# Side-chain chemistry of a minibinder against an XRE-family regulator

A surface that mixes methionines and aromatic rings with arginines poses a chemical problem: a binder must cover the nonpolar patches without burying charges that lack a partner. Here the surface belongs to a transcriptional regulator with an XRE-family helix-turn-helix domain, and the binder has 81 residues. All structures and outcomes below are computed, and none is an experimental measurement.

Target sequence: MRPRNNAAMQRYREEYHRCCGDLVRQLRTEKGWSLADFSRETGISVPWLRKFEENRLTTNYSMRLQMQMVQALGFGVMEIHQFYKRVDEMTETSVGPPPWLINNKKERTSKMGGSDRGSS

Starting binder sequence: MSKKARKLLEMFAKGEDPKEVAELAIEVVEKSKKQGMKMVALMILMVISQKHPSLRSELASIIEDAFDSIDFPPSESDLEQ

Predicted structure:
């Protein structure tokens, strides 16, 4: 359980998952792959892949399956952080920066008068 | 990016001793507050497990437990170093 159940954090998380599915779909279609092609390349069923891309899976879907998809799309060990960075960028474009960065920004501004509690 | 996560990527890229790389990757998986870096460390462990059968049995449960524990996006609690 996350210690902060902030509505803004939840909104960012939900959009992150949507953007993750969108990026996977974008990359798959750029390769000219149907869902059947993607299924063959990953060993993952078409129904599961469709639900992932459409953000219809729950937040508890298997990270091993996600790694297999992203590797098939060209993101190996040295590239996989770039996939997640692109998702972050897409999410920020959609709903703004991560809420915890906004809090850090506000705390940095308040340090001019006093520094007792500068961060959240 | 933490010092340990940066060191891990550097050691892996240089092809340093796989046991030492695996030990650092395990530490990153267990202690990192950043889920993206846990994923990098996990992928490194899988590569080492595949290339070095002598380490495979030692790493197997660690890899499975880590996959079960990773949640994305990175949690707001990951803001604590």
């Amino acid at each position: 359980m996350r210690p902060r159940n902030n509505a803004a954090m939840q909104r960012y998380r939900e959009e992150y998952h949507r953007c993750c599915g969108d990026l996977v779909r974008q990359l798959r279609t750029e390769k000219g792959w149907s869902l059947a092609d993607f299924s063959r390349e990953t060993g993952i069923s078409v129904p599961w892949l469709r639900k992932f891309e459409e953000n219809r899976l729950t937040t508890n879907y298997s990270m091993r399956l996600q790694m297999q998809m992203v590797q098939a799309l060209g993101f190996g060990v040295m590239e996989i952080h770039q996939f997640y960075k692109r998702v972050d960028e897409m999410t920020e474009t959609s709903v703004g920066p991560p809420p915890w960065l906004i809090n850090n920004k506000k705390e940095r501004t308040s340090k001019m008068g006093g520094s007792d509690r500068g961060s959240s | 990016m933490s010092k340990k996560a940066r060191k891990l990527l550097e050691m892996f890229a240089k092809g340093e001793d796989p046991k030492e790389v695996a030990e650092l990757a395990i530490e990153v998986v267990e202690k990192s507050k950043k889920q993206g870096m846990k994923m990098v460390a996990l992928m490194i462990l899988m590569v080492i497990s595949q290339k070095h059968p002598s380490l495979r049995s030692e790493l197997a449960s660690i890899i499975e437990d880590a996959f079960d524990s990773i949640d994305f996006p990175p949690s707001e609690s990951d803001l604590e170093q």

Each variant is built on and compared with the baseline, the best design up to that point. Mutations always refer to the binder.

## Helices 1 and 3

M43A is predicted to boost binding greatly. The helix 3 methionine lies against target M67, Q71, G76, V77 and I80, whereas alanine touches only M67 and V77. Elsewhere, binder Q35 reaches target Y84, and binder F72 leaves target Y16 and M63. A small side chain may let the helix seat more comfortably. M43A enters the baseline.

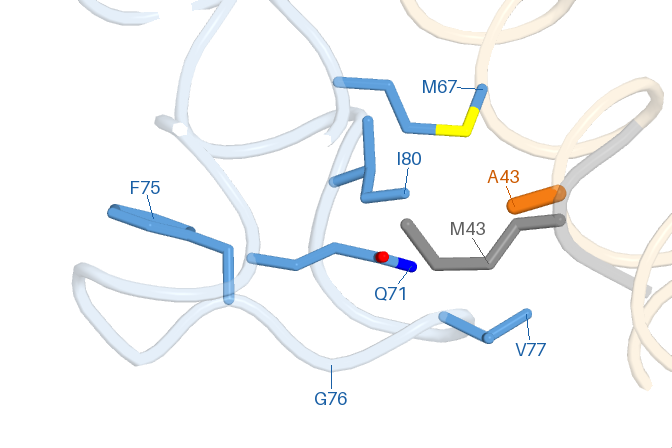
M43A beside target M67, Q71, V77 and I80, with the old side chain in gray, the new one in orange and target residues in blue. In every panel, a dashed line is a polar contact in that particular model; only those that persist from model to model count as bonds in the text.

L9V+V40E+I70L is predicted to bind far worse. The three positions keep their respective target partners: M78, I80 with H81, and M63. Binder M37, however, loses target H81. A carboxylate against nonpolar I80 is a plausible cost, although no mutation is isolated.

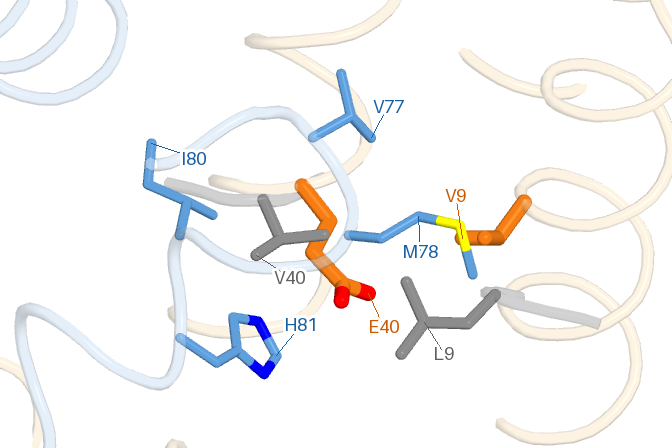
V40E and L9V with target V77, M78, I80 and H81.

F12W+L42H+P73R is predicted to impair binding severely, and no reliable pose emerges. In the baseline, binder F12 rests on target V77 and M78, L42 grazes target M67, and P73 lies along target R13, Y16 and H17. Added bulk, added polarity or the loss of a rigid proline could each contribute.

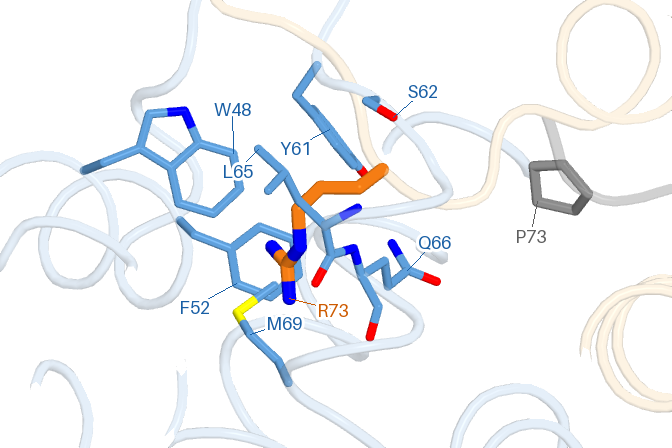
P73R, with the variant laid onto the earlier pose, shown with target W48, F52, Y61 and Q66.

L9M+Q35L+S69N is predicted to improve binding. Binder residue 9 stays on target M78, and residue 69 has no lasting contact in either form. Residue 35 keeps target Y84 and trades Y16 for M63, nonpolar company that should suit leucine, though the credit cannot be assigned. Binder F72 recovers target Y16, while F12 loses target V77. All three mutations are carried forward.

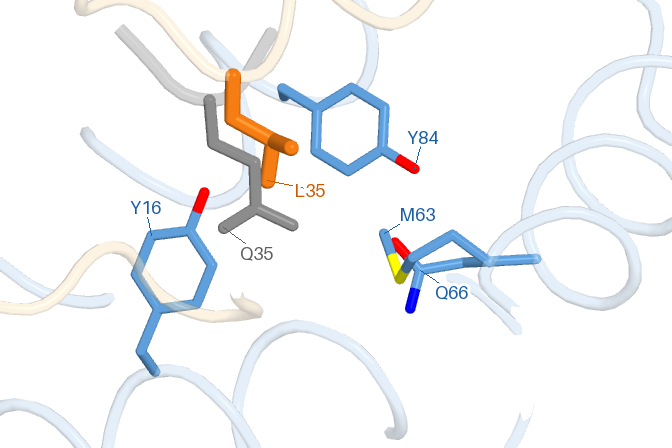
Q35L with target Y16, M63, Q66 and Y84.

F12E+A43K+L79N is predicted to diminish binding sharply, leaving no trustworthy pose. The original side chains meet nonpolar target groups: F12 on M78, A43 on M67 and V77, and L79 on W100. Charged or polar replacements would presumably shed water there with little compensation.

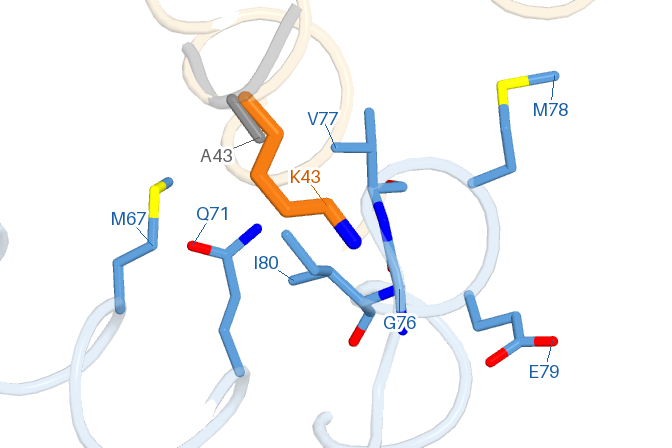
A43K, with the variant laid onto the earlier pose, near target M67, Q71, V77 and I80.

## Helix 4 and its surroundings

F67L is predicted to bind worse. The helix 4 phenylalanine packs against target M63, R64 and M67 and forms a backbone-to-backbone hydrogen bond with M63. Leucine preserves that bond but no longer reaches target M67, which binder M46 now touches. The smaller side chain probably underfills the site.

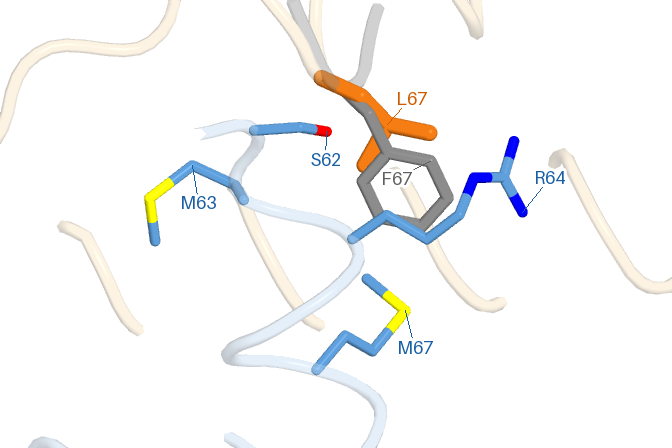
F67L with target S62, M63, R64 and M67.

E76G is predicted to leave binding essentially unchanged. The loop glutamate's contact with target M9 disappears, as does the backbone hydrogen bond from binder P73 to target R13. Neither seems critical here, and the baseline keeps E76.

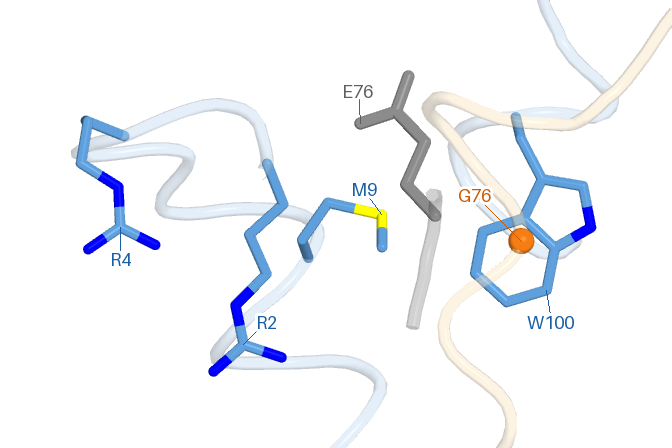
E76G with target R2, R4, M9 and W100.

For A43S+F67V+S77H, the prediction is much worse binding. Serine 43 forms a hydrogen bond to target Q71 but leaves target M67. Valine 67 retains only its packing on target M63, without the backbone bond, and residue 77 stays unengaged. Binder L42 and M46 move onto target M67 and F12 onto V77, but these gains apparently do not compensate.

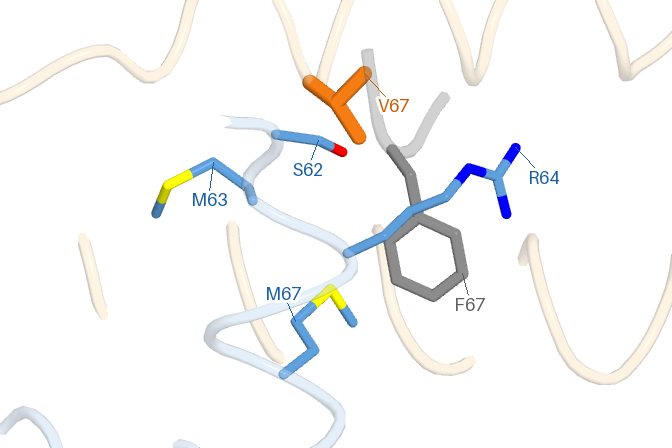
F67V with target S62, M63, R64 and M67.

F67W is predicted to impair binding. Tryptophan covers target M63, R64 and M67 as phenylalanine does, but the backbone hydrogen bond to M63 is lost. Together with the leucine result, this suggests that the site needs a ring large enough to span it yet small enough to let the backbones meet.

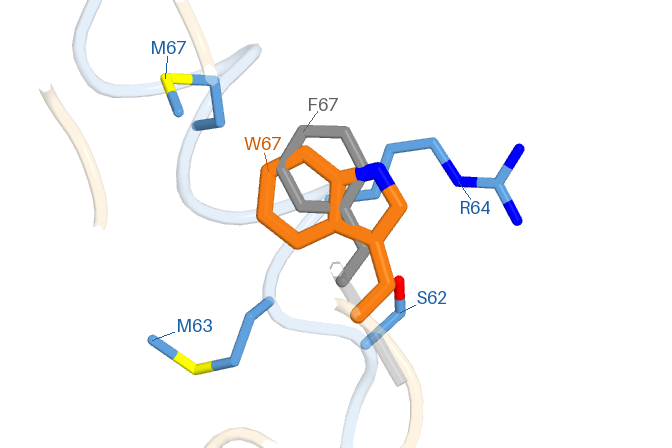
F67W with target S62, M63, R64 and M67.

L42G+S75A+E76S is predicted to bind far worse and yields no dependable pose. Beforehand, binder L42 only brushes target M67, S75 only brushes target R13, and E76 rests on target M9. Since position 76 tolerates glycine, suspicion falls more on the other two, particularly a glycine that could destabilize helix 3.

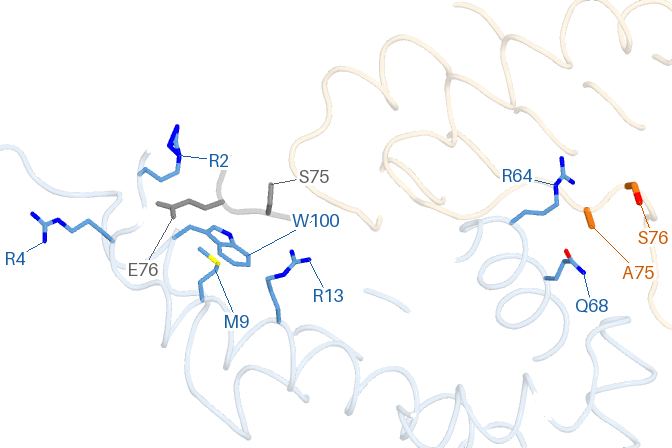
E76S and S75A, with the variant laid onto the earlier pose, shown with target R2, R4, M9 and R13.

I63K is predicted to diminish binding. The helix 4 isoleucine makes only glancing contact with target R64, and lysine makes no steady contact. So small a change explains little, though a positive charge near the arginine may be unfavorable.

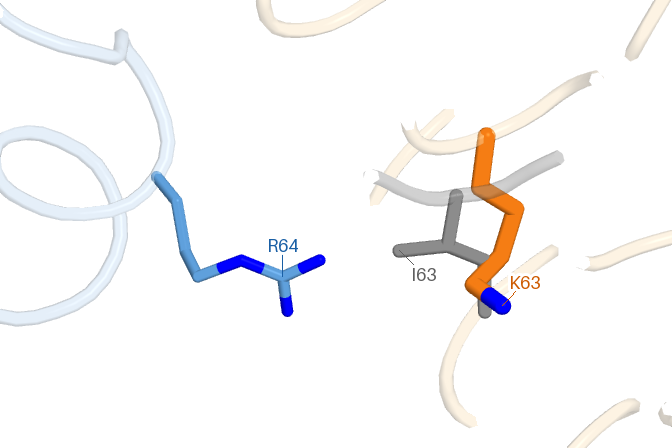
I63K with target R64.

With F67Q+S75D+E76L, binding is predicted to be heavily impaired. Glutamine 67 merely skims target M63 and R64, giving up M67 and the backbone bond. Aspartate 75 loses the serine's light touch on target R13, and leucine 76 scarcely meets target M9. Binder L42 and M46 gain target M67, and F72 gains target Y61. Loss of the ring is a likely contributor, given the single mutations at 67.

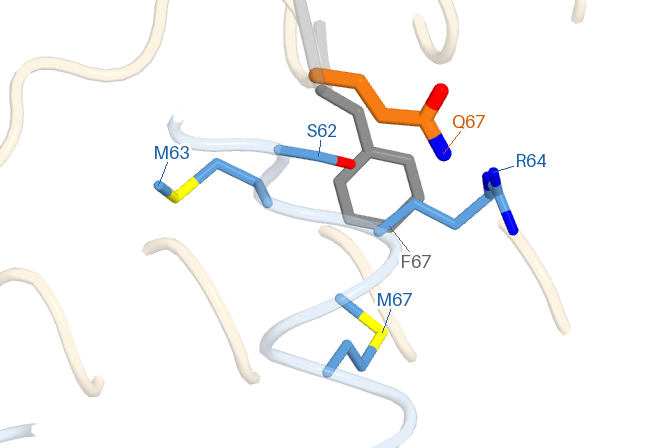
F67Q with target S62, M63, R64 and M67.

## The C-terminal loop and its approach

P74E is predicted to bind worse. The proline's backbone accepts a hydrogen bond from target R13, whereas glutamate finds no stable partner. The pose shifts, and backbone bonds also break between binder F67 and target M63, F72 and H17, and P73 and R13. Proline's rigidity may hold this whole stretch in register.

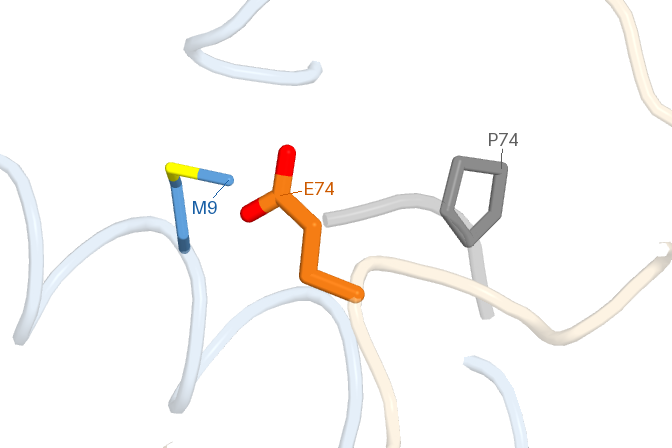
P74E, with the old binder laid onto the new pose, shown with target M9.

M9V+F67Y+D68Y is predicted to diminish binding greatly. Binder residue 9 still meets target M78, but tyrosine 67 keeps only target M63 and R64, losing M67 and the backbone bond. Tyrosine 68 lacks the aspartate's faint contact with target S62, and binder F72 loses its hydrogen bond to target H17. The extra hydroxyl at 67 may fit poorly, but its effect is not isolated.

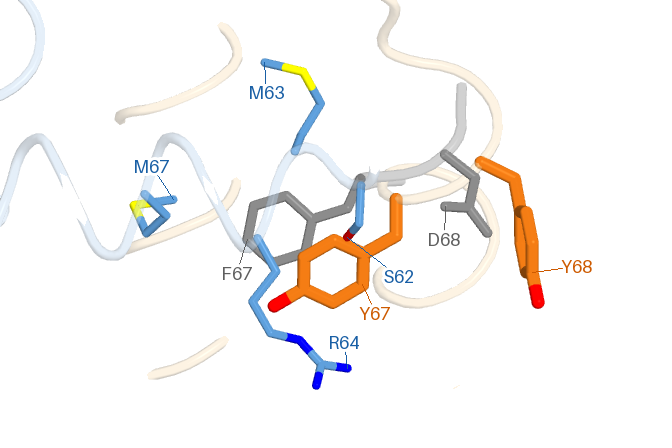
F67Y and D68Y with target S62, M63, R64 and M67.

L79W is predicted to bind about as well as the baseline. Leucine touches target W100, and tryptophan adds target Y12 and R13. The broader contact brings no evident advantage, so leucine stays.

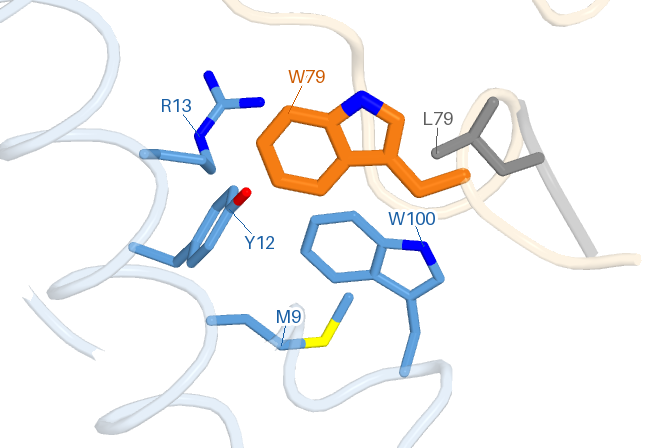
L79W with target M9, Y12, R13 and W100.

D71A is predicted to boost binding. The aspartate pairs with target R13 in the starting design but has no steady partner in the current baseline, and neither does alanine. The changes lie nearby: binder P74 gains target Y16, L79 moves from target W100 to Y12 and P98, and F72 loses its hydrogen bond to target H17. Removing an unpaired charge may let the loop settle differently. D71A joins the baseline.

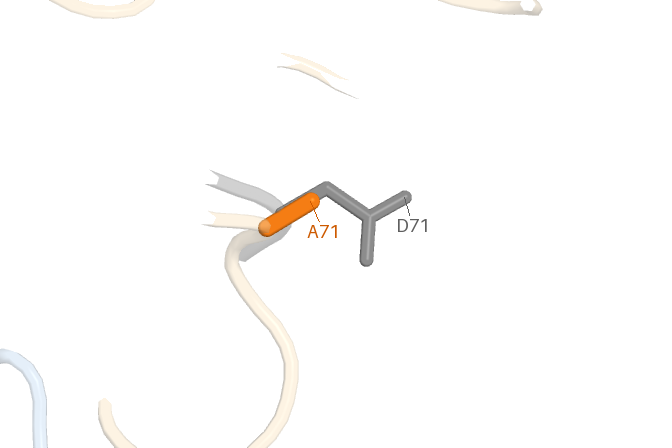
D71A, with no target residue close enough to be drawn.

## The assembled interface

The best design carries L9M+Q35L+M43A+S69N+D71A. It is predicted to bind far better than the starting binder, and its interface is modelled with confidence.

Final binder sequence: MSKKARKLMEMFAKGEDPKEVAELAIEVVEKSKKLGMKMVALAILMVISQKHPSLRSELASIIEDAFDNIAFPPSESDLEQ

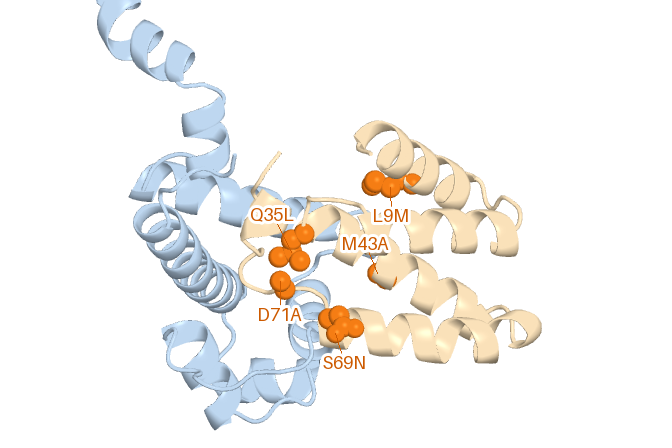
The final complex, with the target in pale blue, the binder in pale orange and side chains that differ from the start as orange spheres.

The predictions favor a nonpolar helical face. Binder M9 and F12 cover target M78, while L35, M37, M39, V40, L42 and A43 spread over target M63, M67, V77, I80, H81 and Y84. Position 43 does much better with alanine than with methionine. On helix 4, phenylalanine is preferred at 67, where it alone combines packing on target M63, R64 and M67 with the backbone bond. Binder E64 supplies a salt bridge to target R64.

In the loop, binder F72 and prolines 73 and 74 lie along the target helix bearing R13, Y16 and H17. The models favor proline at 74 and alanine over aspartate at 71, with some latitude at 76 and 79. They argue against resizing F67, placing lysine at 63 and, less certainly because those mutations come in groups, putting charge on the nonpolar face or glycine in helix 3.